Researcher: The surface this nanobody covers is a patch of strands, loops and helix on an SRPBCC family protein from Paraburkholderia.

The target sequence is: MATVYRDISVEAAAEDVWAALRDPANVAQVFAGVLTEARMENDVRWVTFADGTVIEERVIGVDDAHMRLAYTVGGGRFEHHHATLQVMQDSPQRCRVVWISDFKPDERIQMAEPLTDAGCAALKRNLARR

The starting binder is: EVQLVESGGGLVQPGGSLRLSCAASGFDYLFYRMSWVRQAPGKGLEWVAVIDVFEIDIDYVDSVKGRFTISRDNAKKSLYLQMNSLRAEDTAVYYCARQKAGVRGRTVDSIAVRGQGTLVTVSS

Structure prediction before any mutation:
């Protein structure tokens, strides 16, 4: 199993960051710059990357008690994939977003890691207060 | 400024192998599909291969399938073409190319930018 683990600081209140993340249909706004659009039907969303690639993601759950969203990438991109985004409060005006992706085959990490880093930069930029 | 710099061309005998490289700079590499195109002597441009940012949606012109492998390194902003079992008809100038934004086409019309090219000559 390969894992991409990122823990990023966001200059915004945890509740505001979670409000943006907890709505799975809001993903293209949260990741604007990396994603150009998204469509959601039931528990599945199709997200479009800037290069035109469409990725299917199934939302597994939204846990308000832990400010944690879980999803999986489908469509044969991985043998297995599970990812979570979790908001943790630092102060009234700053939080962390912990993003963990576990997947097989392990070789997908070469592709996944730079894309996750781009997503972290977009998330930090787009969810910052103001 | 957008730059695509190819290398790795040369003279090789039929049945031989070459690995072409392309260094990309001046744009957000992760936001574009990348392609190889080629121009044989006295002919027009031919699309050869394409690769998406997830390295999953990969395709080739029929004449090179099973012999050529396109790959990319998103961290190094590099594109590659491994060419095996080379034939005389593979003789061409090979160009690294960036696709038009959001375009998933498999034709030369999908190309927005290309480099200066690297010459591959397959000859006895």
């Amino acid at each position: 199993m390969a894992t991409v683990y990122r823990d990023i600081s966001v200059e915004a209140a945890a509740e505001d960051v979670w409000a943006a993340l907890r709505d799975p249909a809001n993903v293209a706004q949260v990741f604007a710059g990396v994603l150009t659009e998204a469509r959601m039907e039931n528990d599945v969303r199709w997200v479009t990357f800037a290069d035109g690639t469409v990725i299917e993601e199934r939302v597994i759950g939204v846990d308000d008690a832990h400010m944690r969203l879980a999803y999986t990438v489908g469509g044969g991109r991985f043998e297995h994939h599970h990812a979570t985004l979790q908001v943790m409060q630092d102060s009234p005006q700053r939080c962390r977003v912990v993003w963990i992706s576990d997947f097989k085959p392990d070789e997908r990490i070469q592709m996944a890691e730079p894309l996750t880093d781009a997503g972290c930069a977009a998330l930090k930029r787009n969810l910052a207060r103001r | 400024e957008v730059q695509l710099v190819e290398s790795g061309g040369g003279l090789v005998q039929p049945g031989g192998s070459l690995r072409l490289s392309c260094a990309a700079s001046g744009f957000d590499y992760l936001f574009y599909r990348m392609s190889w195109v080629r121009q044989a002597p006295g002919k027009g441009l031919e699309w050869v291969a394409v690769i998406d940012v997830f390295e999953i949606d990969i395709d080739y012109v029929d004449s090179v399938k099973g012999r050529f492998t396109i790959s990319r390194d998103n961290a190094k902003k590099s594109l590659y073409l491994q060419m095996n079992s080379l034939r005389a008809e593979d003789t061409a100038v090979y160009y690294c190319a960036r696709q038009k934004a959001g375009v998933r086409g498999r034709t030369v019309d999908s190309i927005a930018v290309r480099g200066q090219g690297t010459l591959v000559t397959v000859s006895s």

Numbering runs sequentially along each chain, without an antibody scheme. How should I read the comparisons?

Modeller: Every structure and effect on binding here is a computed estimate, and none is measured. Each design is compared with the working design, the best so far.

Researcher: Would F31H, in the binder's CDR1, tighten or loosen the grip?

Modeller: It is predicted to tighten it, so F31H enters the working design. His31 keeps phenylalanine's contact with target Ala50 and backbone hydrogen bond to Asp51, but trades contact with Val34 for a hydrogen bond to the Gly33 backbone. That polar link may help, as may binder Glu55 now reaching target Met111.

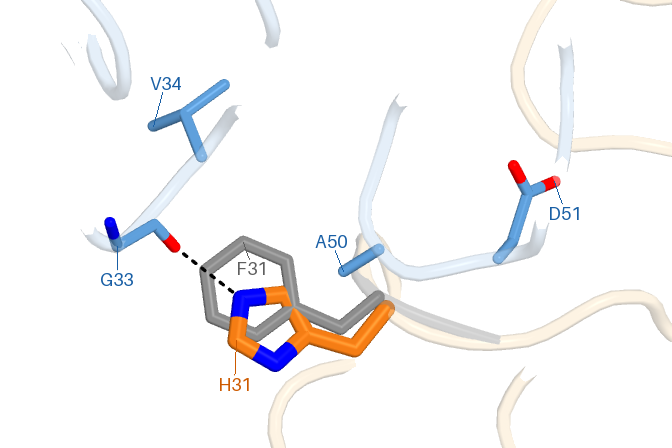
F31H beside target Gly33, Val34, Ala50 and Asp51, with the old side chain gray, the new orange and the target blue. In every panel, a dashed line is a polar contact in that particular model; the description keeps to bonds found in a majority of the models.

Researcher: Would E55V, in CDR2, raise or lower binding?

Modeller: Lower it sharply, the prediction says. Glu55 rests against target Met111, whereas valine finds no lasting partner, perhaps because it is too short. Binder Ile56 also loses target Thr53.

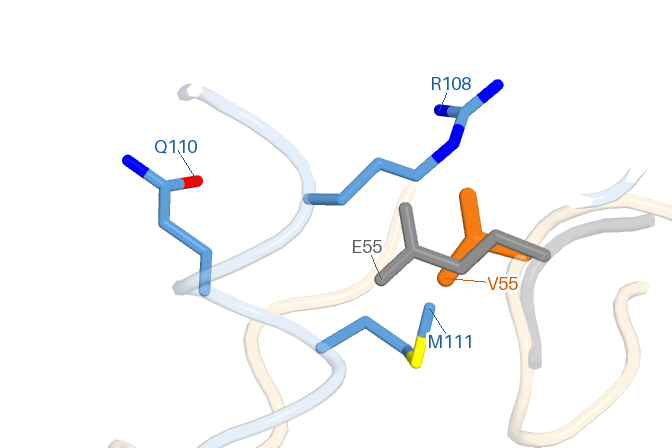
E55V near target Arg108, Gln110 and Met111.

Researcher: True or false: R33K, in CDR1, would favor binding.

Modeller: False; predicted binding falls. Lysine still touches target Asp51 but lacks arginine's hydrogen bonds to that residue's backbone and to Thr53, which also loses binder Ile56. Positive charge alone seems a poor replacement for arginine's several donors.

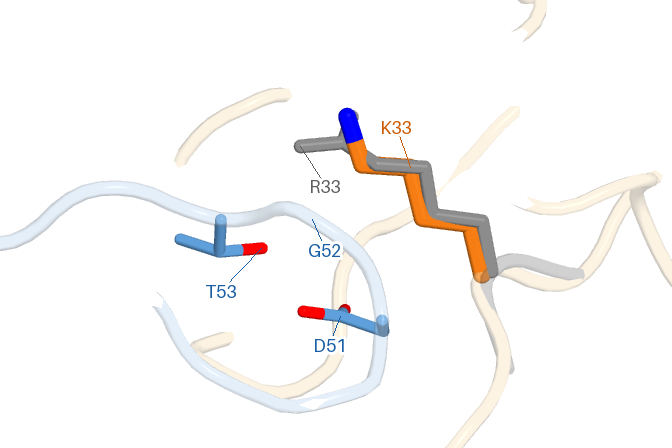
R33K beside target Asp51, Gly52 and Thr53.

Researcher: Could H31L boost affinity?

Modeller: No, it is expected to reduce it. Leucine retains target Ala50 and Asp51, but its side chain cannot hydrogen-bond to Gly33, and binder Glu55 leaves target Met111. A new backbone bond between binder Gly102 and target Ala50 apparently does not compensate.

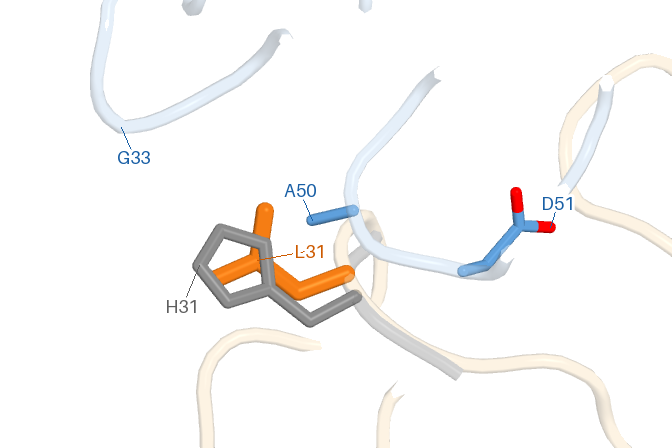
H31L beside target Gly33, Ala50 and Asp51.

Researcher: Would I56G, in CDR2, tighten or loosen the hold?

Modeller: Loosen it greatly, as modelled. Ile56 lies against target Thr53 and Arg77, with a backbone hydrogen bond to the latter. The glycine design cannot be placed reliably, so lost packing and a floppier loop are only plausible explanations.

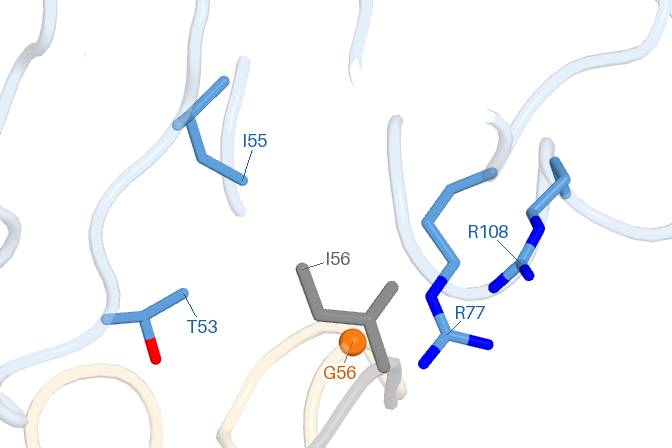
I56G laid onto the earlier design's pose, with target Thr53, Ile55, Arg77 and Arg108.

Researcher: Should I expect R33Q to raise or lower binding?

Modeller: Expect a large drop. Arginine bonds to target Asp51 and Thr53, while glutamine yields no trustworthy arrangement. Together with lysine, this suggests that arginine's reach and bonding geometry matter.

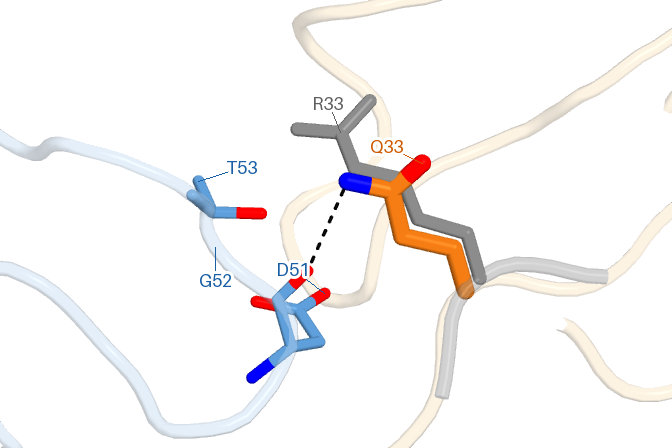
R33Q with target Asp51, Gly52 and Thr53.

Researcher: True or false: H31Y would favor binding.

Modeller: False; it is predicted to weaken it. Tyrosine keeps the backbone bond to target Asp51 and touches Gly33, Val34 and Ala50, but the Gly33 hydrogen bond disappears, as does binder Ile56's contact with target Thr53. The added packing seems not to repay those losses.

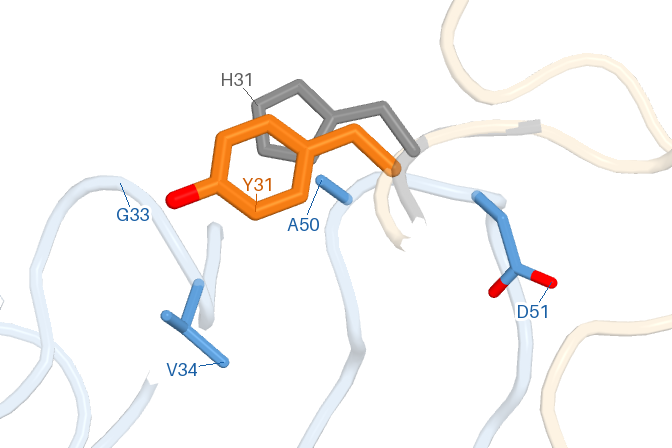
H31Y beside target Gly33, Val34, Ala50 and Asp51.

Researcher: Could D57Q, in CDR2, strengthen binding?

Modeller: No, computed binding stays about level, and Asp57 remains. Aspartate has no consistent target partner and glutamine only grazes target Thr53, so this position looks peripheral.

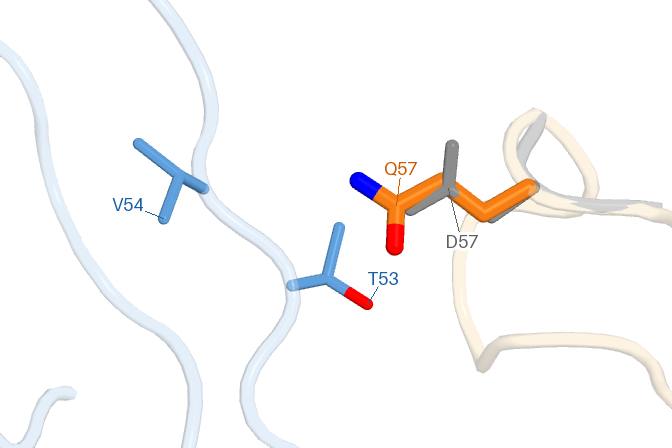
D57Q near target Thr53 and Val54.

Researcher: Would Y32N, in CDR1, make the grip tighter or looser?

Modeller: Looser, by prediction. Both residues merely brush target Asp51, but with asparagine, neighboring binder His31 loses its backbone bond to Asp51. Tyrosine may support the loop's shape.

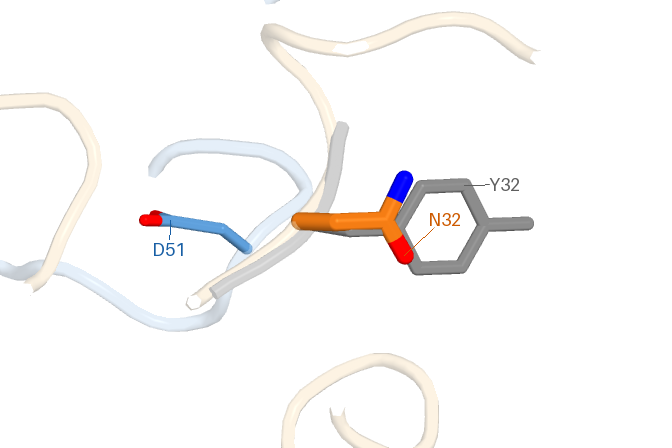
Y32N near target Asp51.

Researcher: Would R104I, in CDR3, raise or lower affinity?

Modeller: It is expected to lower it. Isoleucine meets target Gly52 as arginine does, so that contact does not explain the decline. Elsewhere, binder Ile56 slips off target Thr53.

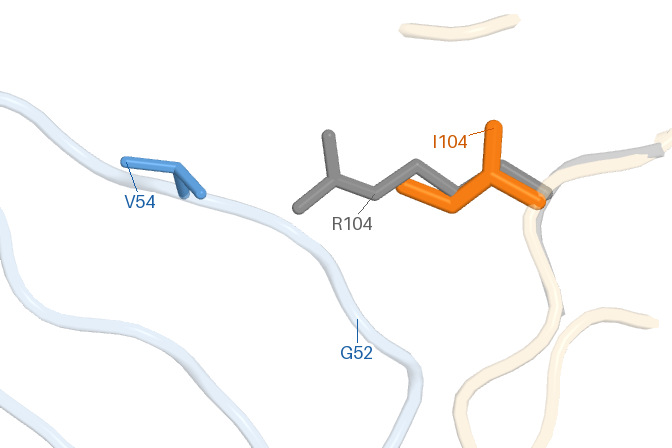
R104I near target Gly52 and Val54.

Researcher: True or false: R104L would help binding.

Modeller: False; modelled binding is weaker. Again the contact with target Gly52 survives while binder Ile56 loses target Thr53. Both hydrophobic replacements falling short suggests that arginine's length or charge is useful.

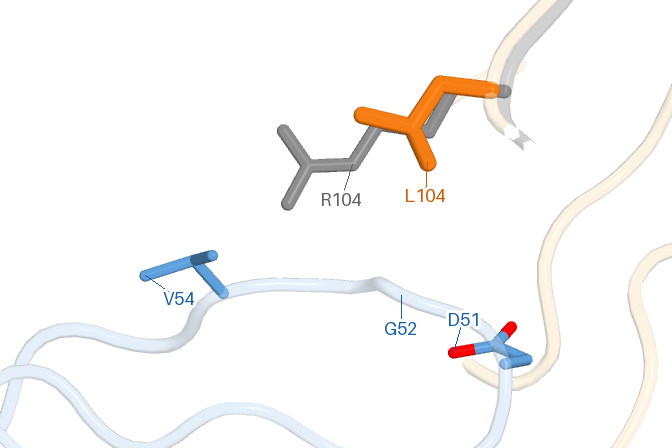
R104L near target Asp51, Gly52 and Val54.

Researcher: Could L30V, in CDR1, boost binding?

Modeller: Yes, a gain is predicted, and L30V joins F31H in the working design. Like leucine, valine sits against target Pro114 and Leu115, but its smaller size may let the binder settle differently. Backbone hydrogen bonds appear from binder Phe54 to target Arg77 and from binder Gly102 to target Ala50. Binder His31 gains target Val34 and gives up its Gly33 bond, so that bond is not indispensable.

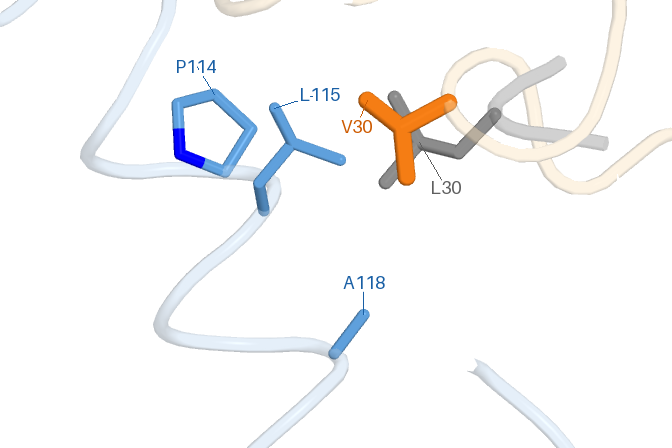
L30V beside target Pro114, Leu115 and Ala118.

Researcher: Would H31M with E55Q tighten or loosen the grip?

Modeller: The pair is predicted to loosen it. Methionine preserves histidine's contacts with target Val34, Ala50 and Asp51. Binder Glu55 by now forms a salt bridge with target Arg77 and leans on Met111, whereas glutamine only skims Gln110 and Met111. Losing the charge could be responsible, but the two substitutions cannot be separated.

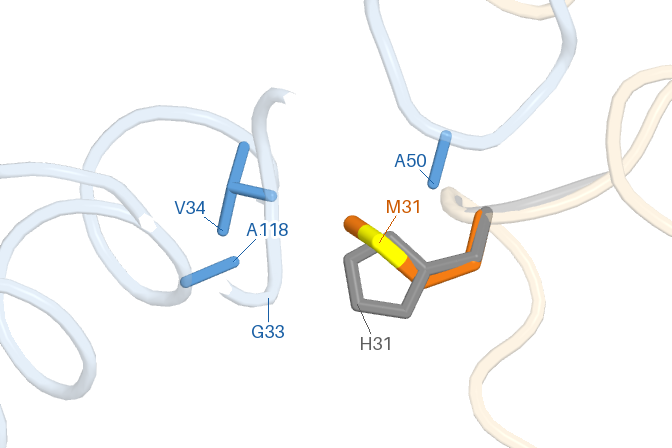
H31M near target Gly33, Val34, Ala50 and Ala118.

Researcher: Would F54E, in CDR2, raise or lower binding?

Modeller: Lower it steeply, according to the prediction. Phe54 nestles among target Phe49, Thr53, Ile55, Met111 and Leu115. The glutamate design has no dependable placement, plausibly because burying a charge in this largely hydrophobic pocket is costly.

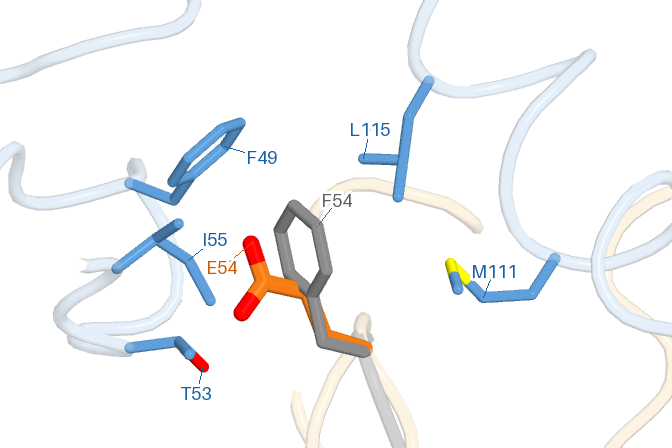
F54E laid onto the earlier design's pose, with target Phe49, Thr53, Ile55, Met111 and Leu115.

Researcher: True or false: H31L with F54W would favor binding.

Modeller: True, by a large predicted margin, and both are kept. Leucine maintains histidine's contacts with target Val34, Ala50 and Asp51. Tryptophan retains phenylalanine's pocket partners and adds target Val73 and Phe78, while the backbone hydrogen bond moves from target Arg77 to Arg108. The larger ring may fill the pocket better. However, F54W never appears alone, and H31L's earlier setback comes without Val30, so the credit belongs to the pair.

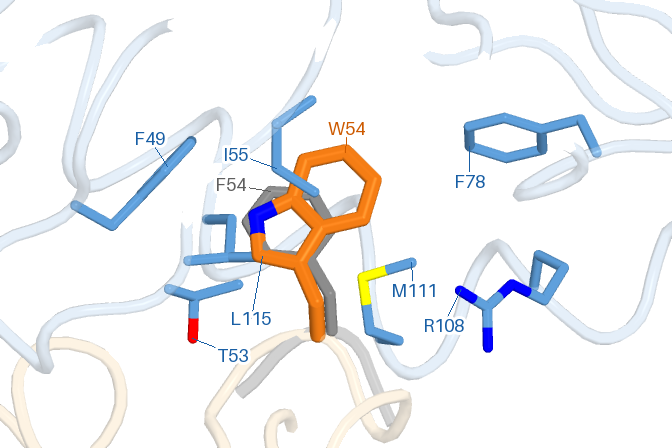
F54W among target Phe49, Thr53, Ile55, Phe78, Arg108, Met111 and Leu115.

Researcher: Which design ranks highest overall?

Modeller: The one carrying L30V, F31L and F54W relative to the start. It is predicted to bind far better than the starting binder, with a confidently modelled interface.

Its sequence is: EVQLVESGGGLVQPGGSLRLSCAASGFDYVLYRMSWVRQAPGKGLEWVAVIDVWEIDIDYVDSVKGRFTISRDNAKKSLYLQMNSLRAEDTAVYYCARQKAGVRGRTVDSIAVRGQGTLVTVSS

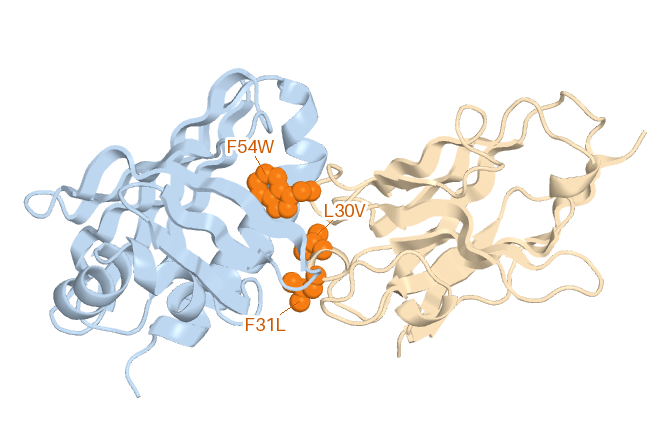
The whole final complex, with the target pale blue, the binder pale orange and side chains that differ from the start as orange spheres.

Researcher: What does this target want from a binder?

Modeller: The predictions favor a large aromatic residue at binder position 54, in the hydrophobic pocket between the target's strands and helix. Beside it, they favor Glu55 against target Met111 and Ile56 against target Thr53 and Arg77. In CDR1, they prefer compact Val30 on the helix and Arg33 hydrogen-bonded to target Asp51 and Thr53. Position 31 supplies a backbone bond to target Asp51, and its preferred side chain seems to depend on context, with leucine doing well alongside binder Trp54.

They argue against an acid at binder position 54, valine at 55, glycine at 56, and lysine or glutamine at 33. They also favor keeping binder Tyr32 and Arg104, whose modest contacts appear to understate their value.